User: The site on this IDEAL domain-containing protein from Bacillaceae mixes hydrophobic side chains and exposed strand backbone with an acidic loop. How can an antibody cover the greasy parts while satisfying the polar groups beside them?

Target: MDVNGKIIQGEFDRINDEFVLNQVKHFTTQSTLNKDQMDSIYDYLMNHKDEEDGQILTLNEQMLVRLSQEESSQFIEDLNQIRDLYE

Starting Fv: VH: QVQLVQSGAEVKKPGSSVKVSCKASGYTSRIRLISWVRQAPGQGLEYLGIILPIQGLTNYNEKFKGRVTITADKSTSTAYMELSSLRSEDTAVYYCARILVRSKESGTGGVVWGQGTMVTVSS VL: DVVMTQSPLSLPVTLGQPASISCRSSQSLVDPEGVTQLYWFQQRPGQSPRRLIYEVSNRASGVPDRFSGSGSGTDFTLKISRVEAEDVGVYYCMQSLFLPLTFGQGTKLEIK

Modelled complex:
Amino acid sequence: MDVNGKIIQGEFDRINDEFVLNQVKHFTTQSTLNKDQMDSIYDYLMNHKDEEDGQILTLNEQMLVRLSQEESSQFIEDLNQIRDLYE
Amino acid sequence: QVQLVQSGAEVKKPGSSVKVSCKASGYTSRIRLISWVRQAPGQGLEYLGIILPIQGLTNYNEKFKGRVTITADKSTSTAYMELSSLRSEDTAVYYCARILVRSKESGTGGVVWGQGTMVTVSS
Amino acid sequence: DVVMTQSPLSLPVTLGQPASISCRSSQSLVDPEGVTQLYWFQQRPGQSPRRLIYEVSNRASGVPDRFSGSGSGTDFTLKISRVEAEDVGVYYCMQSLFLPLTFGQGTKLEIK
Repeated sequence: MDVNGKIIQGEFDRINDEFVLNQVKHFTTQSTLNKDQMDSIYDYLMNHKDEEDGQILTLNEQMLVRLSQEESSQFIEDLNQIRDLYE
Repeated sequence: QVQLVQSGAEVKKPGSSVKVSCKASGYTSRIRLISWVRQAPGQGLEYLGIILPIQGLTNYNEKFKGRVTITADKSTSTAYMELSSLRSEDTAVYYCARILVRSKESGTGGVVWGQGTMVTVSS
Repeated sequence: DVVMTQSPLSLPVTLGQPASISCRSSQSLVDPEGVTQLYWFQQRPGQSPRRLIYEVSNRASGVPDRFSGSGSGTDFTLKISRVEAEDVGVYYCMQSLFLPLTFGQGTKLEIK
């Protein structure tokens, strides 16, 4: 099932109960997230959403991606949509 | 105003380990992205590693071959860097720093360096 | 790893004269959004480093306008239009597009 959010794009794999993250902003990737990993990212973003400098994450353990405070809020919104898909 | 306050100078023998602390103080007490950098006497800056708490990931400079361990304690807003199997060439000033920031933002998210911790490794 | 190469490594300059420091990266520092992740730091004797320039050409808060940065892709320059005594120290370029973060070797600026 394709998921096209404001900030992230990917596919939900119903068979394996996993989200395949294919894109963050303009940065392409291929990362698989189970429910525990998804919830951990969501909880971190929620606890840090008031940080004016936003957030920084890595893709493929190499490239750094910067999210503004607004982009982090949009990321949270996208994660809410996906979190409901997990069993 | 955020400050990064590091633990005091250490004198160590070869083969031992050192653990340097870095405590965030000021407005924010939450763990943020902290980089570790060292500088041997008369030498340049050298990246040791970083912890990325959003993903629960650590990244280390491969040069240190697994001798570096970086951790964080959320309850005390303190980051730690441990270097094991110390050698004389590990004698350096060790810095914690918040140098990975979104470039256009000012305010509480700005660049901050700790005061440095001198680690001397000698017999 | 991205290799950052500075030249010169030692830069003696007469007070009031310009100084120029080169930094070259082993690969492009332009991210998929078109932002170039190249930074300059200054370290005065006995002090921690401080940020001078972010994203190639933007001065950090409190940095005098005699400091300017330029460049693109893999080739970058820090210039000081008129060197003052307080500019003595070591200057480092750093890339922050890829992990591990990497620094140039440093350029030691000295008077005379």

Advisor: Comparing substitutions is one way to find out. All structures and outcomes here are computed rather than measured. Numbering runs sequentially along each chain, without an antibody scheme.

User: Does light-chain F98H/L99M leave affinity intact?

Advisor: No, predicted affinity drops. Light-chain Phe98 rests against target Met63, which histidine only grazes. Light-chain Met99 keeps leucine's backbone hydrogen bond to target Gln62 and its contact with target Leu64. Lost aromatic packing is a plausible cause, but neither substitution is tested alone.

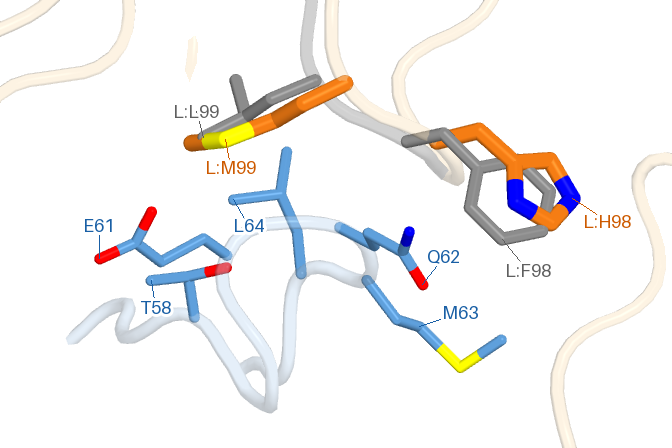
Light-chain F98H/L99M beside target Gln62, Met63 and Leu64, with old side chains gray, new ones orange and target residues blue. In every panel, a dashed line is a polar contact in that particular model; only those that persist from model to model count as bonds in the text.

User: Give me a call on heavy-chain R32I: keep, cut, or indifferent?

Advisor: Keep; predicted binding improves, making this the best design so far. Heavy-chain Arg32 gives up its salt bridge to target Glu51, and isoleucine finds no lasting contact. However, heavy-chain Arg98 gains a bridge to target Asp53, so the benefit may be indirect.

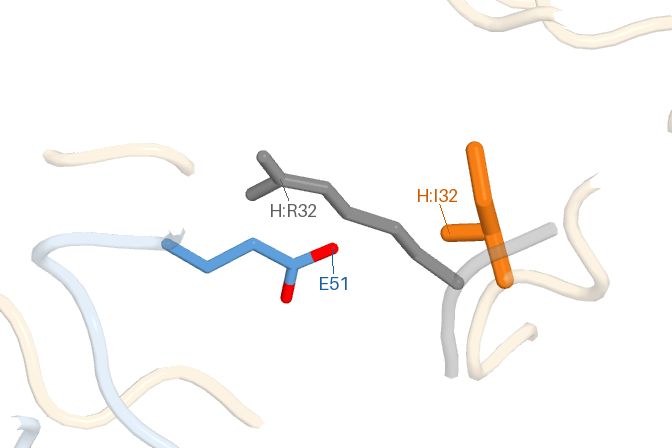
Heavy-chain R32I beside target Glu51.

User: How does heavy-chain L52K/light-chain F98H look for binding?

Advisor: Poor; predicted binding deteriorates sharply. Lysine still touches target Thr58, but brings a charge near hydrophobic side chains, where shedding water may be costly. Histidine again scarcely reaches target Met63, and heavy-chain Arg30 loses target Asn47, His48 and Asp50.

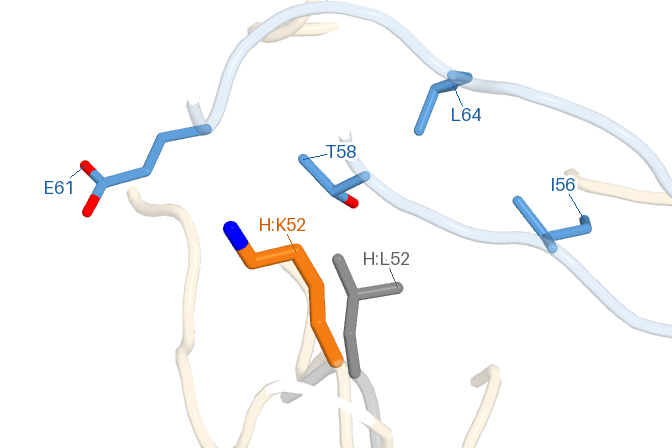
Heavy-chain L52K among target Ile56, Thr58, Glu61 and Leu64.

User: How's binding affected by heavy-chain R30S/light-chain P32F?

Advisor: Negatively, in the prediction. Heavy-chain Arg30 hydrogen-bonds to the backbone of target Asn47 and pairs with target Asp50 and Glu51; short, neutral serine does neither. Phenylalanine keeps proline's contacts with target His26 and Phe27 but loses Met63. Either substitution could contribute.

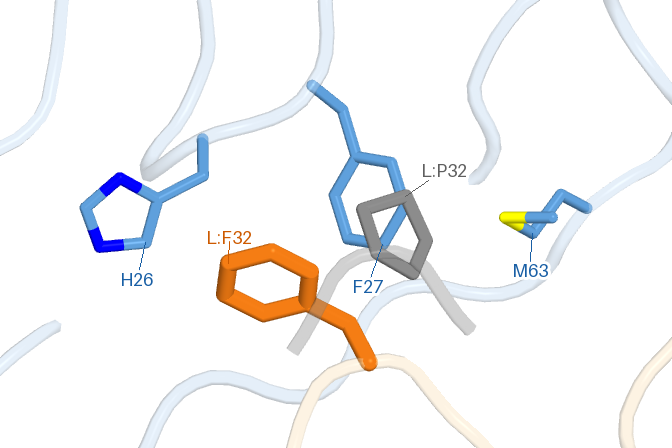
Light-chain P32F near target His26, Phe27 and Met63.

User: Does heavy-chain Q55V/light-chain F98V reduce binding?

Advisor: Yes, it greatly reduces predicted binding. Heavy-chain Gln55 lies against target Leu57 and hydrogen-bonds to the backbone of target Thr58. Valine's side chain cannot make that bond, and both contacts go, along with several from heavy-chain Arg30. Light-chain Val98 still meets target Met63, so the glutamine seems the likelier loss.

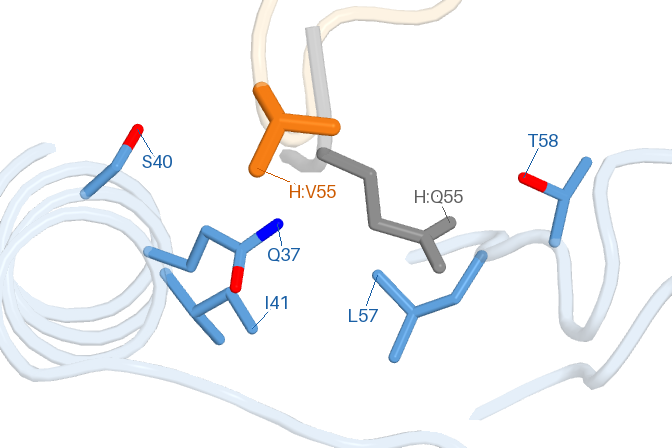
Heavy-chain Q55V with target Ser40, Ile41, Leu57 and Thr58.

User: Is heavy-chain R102T/light-chain F98Q expected to enhance or reduce affinity?

Advisor: It is expected to enhance it, and both substitutions carry forward. Heavy-chain Arg102 stretches along target Asp53, Arg66, Leu67 and Ser68. Threonine keeps the first two, adds target Ile56 and hydrogen-bonds to the backbone of Asp53. Light-chain Gln98 trades target Met63 for Gln62. Both may suit their polar neighbours, but their contributions cannot be separated.

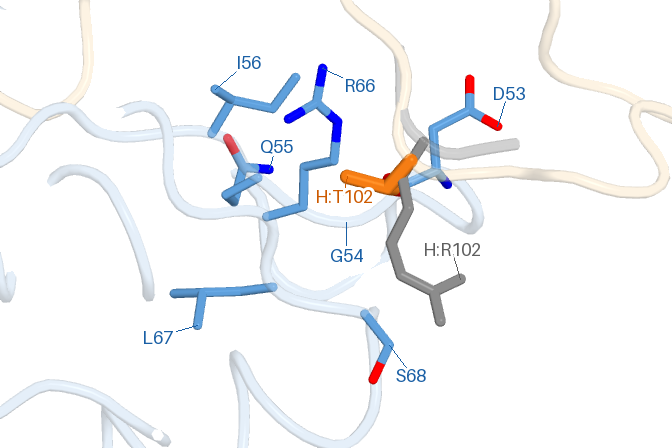
Heavy-chain R102T with target Asp53, Ile56 and Arg66.

User: Does affinity survive heavy-chain L52F/T102R?

Advisor: Yes, predicted affinity is about the same, and the pair is not adopted. Where leucine touches target Thr58, phenylalanine also reaches Ile56, Leu57 and Leu64. Arginine gives up threonine's contact with target Ile56, and light-chain Leu97 loses its backbone bond to target Leu64. Gains and losses may cancel.

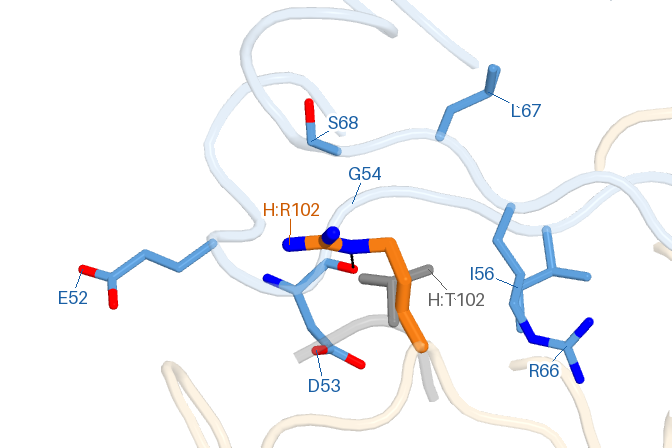
Heavy-chain T102R with target Asp53, Arg66, Leu67 and Ser68.

User: Keep or cut heavy-chain G110K/light-chain L99Q?

Advisor: Cut; predicted binding worsens greatly. Light-chain Gln99 retains the backbone bond to target Gln62 but loses packing there, and sets a polar group against target Leu64. Neither glycine nor lysine at heavy-chain 110 steadily contacts the target, though lysine might disturb the loop. Heavy-chain Arg30 also loses its bonds to target Asn47 and Asp50.

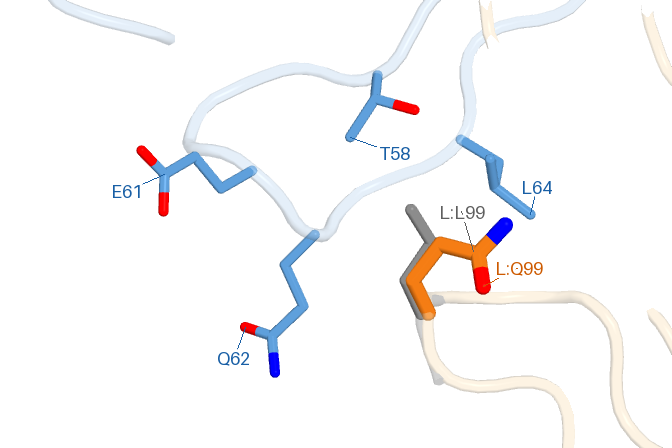
Light-chain L99Q beside target Gln62 and Leu64.

User: How does heavy-chain I54N/light-chain L97I look?

Advisor: Poor; modelled binding deteriorates. Heavy-chain Ile54 nestles among target Ile41, Tyr44, Leu45 and Leu57. Asparagine gains a hydrogen bond to the backbone of target Ile56 but abandons Ile41 and Leu45, probably a bad trade in a hydrophobic patch. Light-chain Ile97 also loses target Met63.

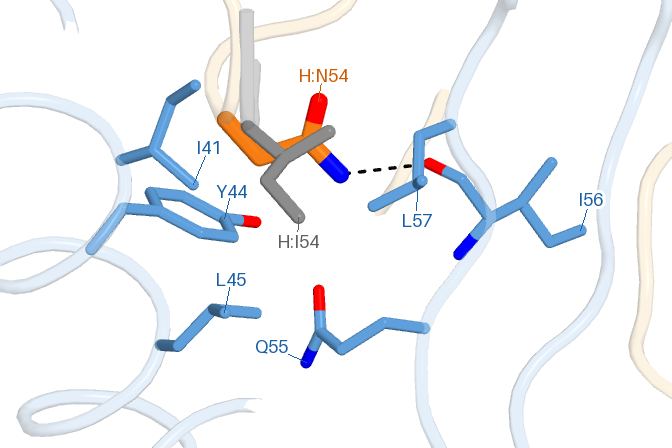
Heavy-chain I54N among target Ile41, Tyr44, Leu45 and Leu57.

User: How's binding affected by heavy-chain P53L/T108S?

Advisor: It isn't, really, by prediction. Leucine leans on target Tyr44 as proline does. Serine loses threonine's hydrogen bond to target Glu52, suggesting that bond is dispensable. Neither is retained.

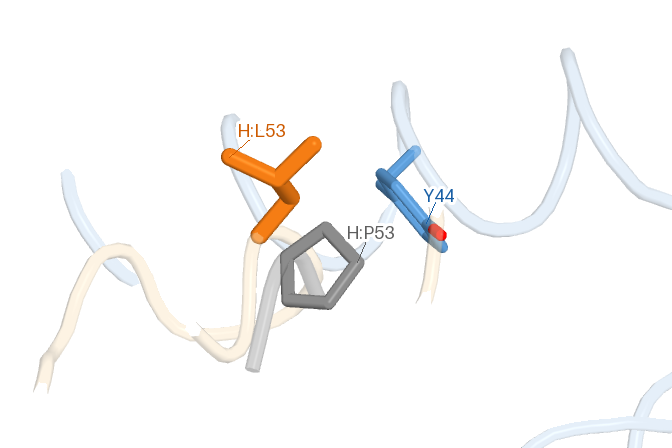
Heavy-chain P53L beside target Tyr44.

User: Does heavy-chain G109N reduce binding?

Advisor: No, predicted binding holds. Asparagine settles against target Asp53, which glycine only brushes, but the added contact brings no evident benefit. Glycine stays.

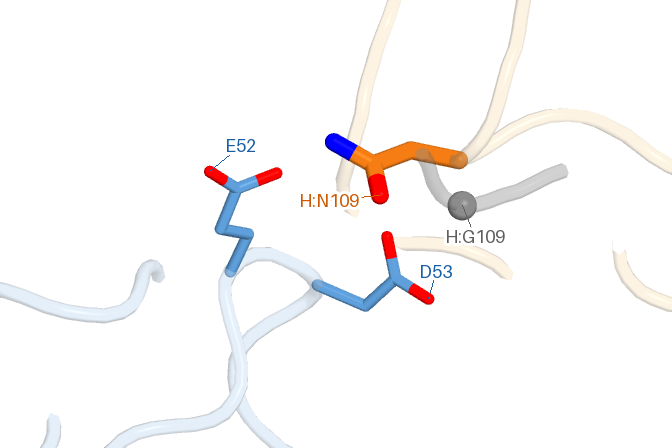
Heavy-chain G109N near target Glu52 and Asp53.

User: Is heavy-chain Q55L/light-chain Q98L expected to be affinity-enhancing or affinity-reducing?

Advisor: Expected to be strongly reducing. Heavy-chain Leu55 touches target Gln37 in place of Leu57 and Thr58, forfeiting the backbone hydrogen bond. Heavy-chain Arg30 again lets go of target Asn47, His48 and Asp50. Light-chain Leu98 keeps target Gln62 and adds Met63.

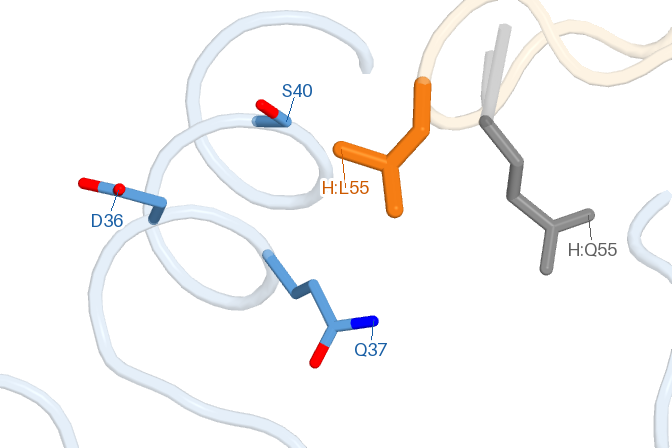
Heavy-chain Q55L near target Asp36, Gln37 and Ser40, with the old binder laid onto the new pose.

User: Does light-chain Q98L alone leave affinity intact?

Advisor: Yes, predicted affinity is intact. Leucine adds target Met63 to the Gln62 contact without a clear gain, so glutamine stays. This points to heavy-chain Q55L as the source of the previous mutant's large drop.

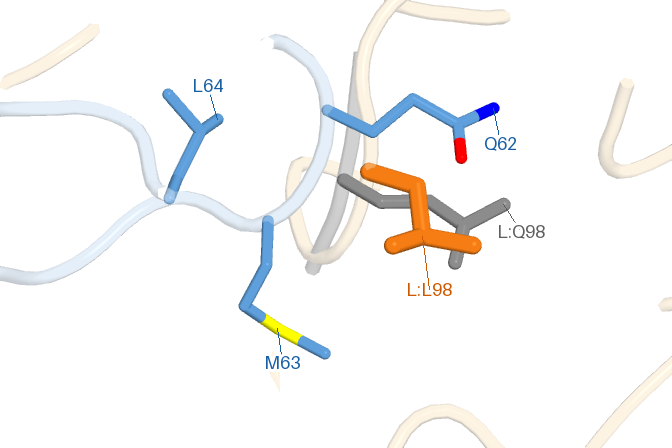
Light-chain Q98L beside target Gln62, Met63 and Leu64.

User: What's your call on heavy-chain T102E/light-chain Q37R?

Advisor: Indifferent; computed binding is flat, so neither carries forward. Glutamate keeps a backbone bond to target Asp53 and swaps target Ile56 for Ser68. Light-chain Arg37 replaces a hydrogen bond to target Arg66 with a nearby like charge. The contacts don't explain why that is tolerated.

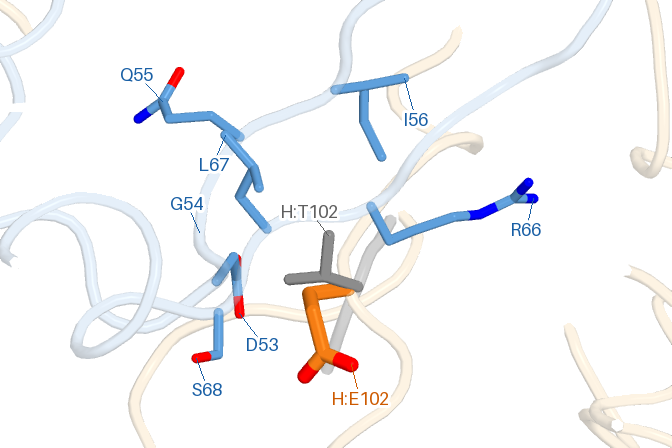
Heavy-chain T102E with target Asp53, Arg66 and Ser68.

User: How does heavy-chain I31L look for binding?

Advisor: Unremarkable, with predicted binding unchanged. Isoleucine skims target Tyr44 and His48, while leucine bonds to His48 through its own backbone. The side chain's branching seems unimportant, and isoleucine stays.

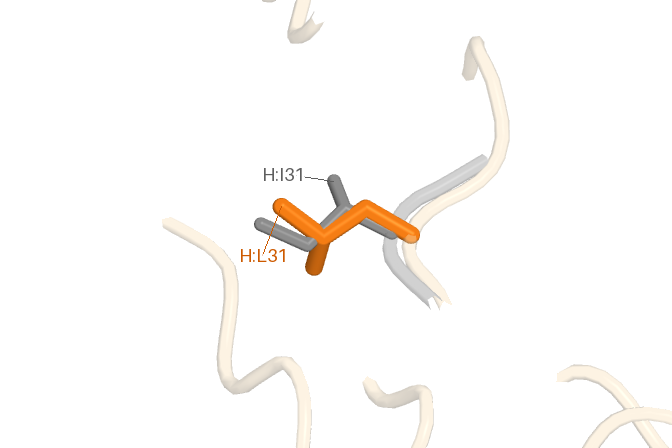
Heavy-chain I31L, with no target residue close enough to draw.

User: How's binding affected by heavy-chain L33T/L52F?

Advisor: Positively, by prediction, and both are kept. Heavy-chain Thr33 largely withdraws from target Ile56, while heavy-chain Phe52 spreads from target Thr58 onto Ile56, Leu57 and Leu64. Since L52F makes no clear difference alongside T102R, the smaller threonine may leave room for the ring, though no mutant isolates either substitution.

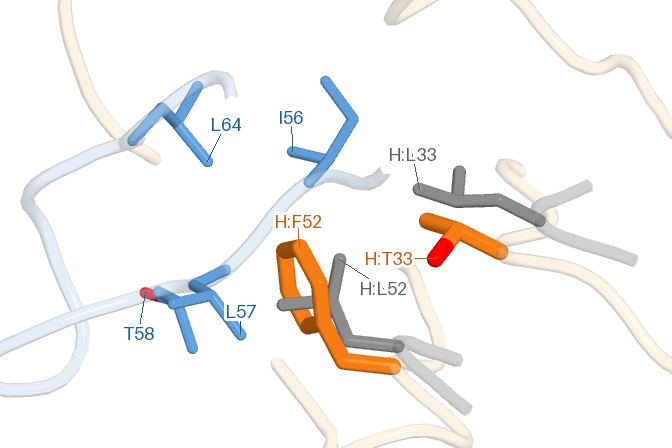
Heavy-chain L33T/L52F with target Ile56, Leu57, Thr58 and Leu64.

User: Which design is best overall?

Advisor: The one carrying heavy-chain R32I/L33T/L52F/R102T and light-chain F98Q. Its predicted binding is far better than the start's, and its interface is modelled with confidence.

Sequence: VH: QVQLVQSGAEVKKPGSSVKVSCKASGYTSRIITISWVRQAPGQGLEYLGIIFPIQGLTNYNEKFKGRVTITADKSTSTAYMELSSLRSEDTAVYYCARILVTSKESGTGGVVWGQGTMVTVSS VL: DVVMTQSPLSLPVTLGQPASISCRSSQSLVDPEGVTQLYWFQQRPGQSPRRLIYEVSNRASGVPDRFSGSGSGTDFTLKISRVEAEDVGVYYCMQSLQLPLTFGQGTKLEIK

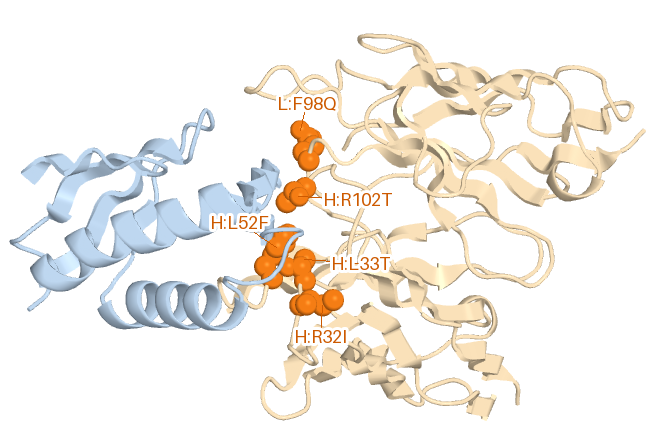
The whole final complex, with the target pale blue, the binder pale orange and side chains that differ from the start as orange spheres.

User: What does this target want from a binder?

Advisor: The predictions favor hydrophobic cover with well-placed polar groups around it. Heavy-chain Phe52, paired with the small Thr33, spans the target's strands. Heavy-chain Ile54 fills the patch around target Tyr44, and light-chain Leu99 covers target Leu64. Among polar side chains, they favor heavy-chain Gln55 for the backbone of target Thr58, heavy-chain Arg30 for target Asp50 and Glu51, and heavy-chain Thr102 at target Asp53, although that position tolerates alternatives.

They disfavor aliphatic replacements for heavy-chain Gln55, and prefer isoleucine to arginine at heavy-chain 32 despite the lost salt bridge. More tentatively, because the evidence comes from paired substitutions, they argue against lysine at heavy-chain 52 or 110, asparagine at heavy-chain 54, histidine at light-chain 98 and glutamine at light-chain 99.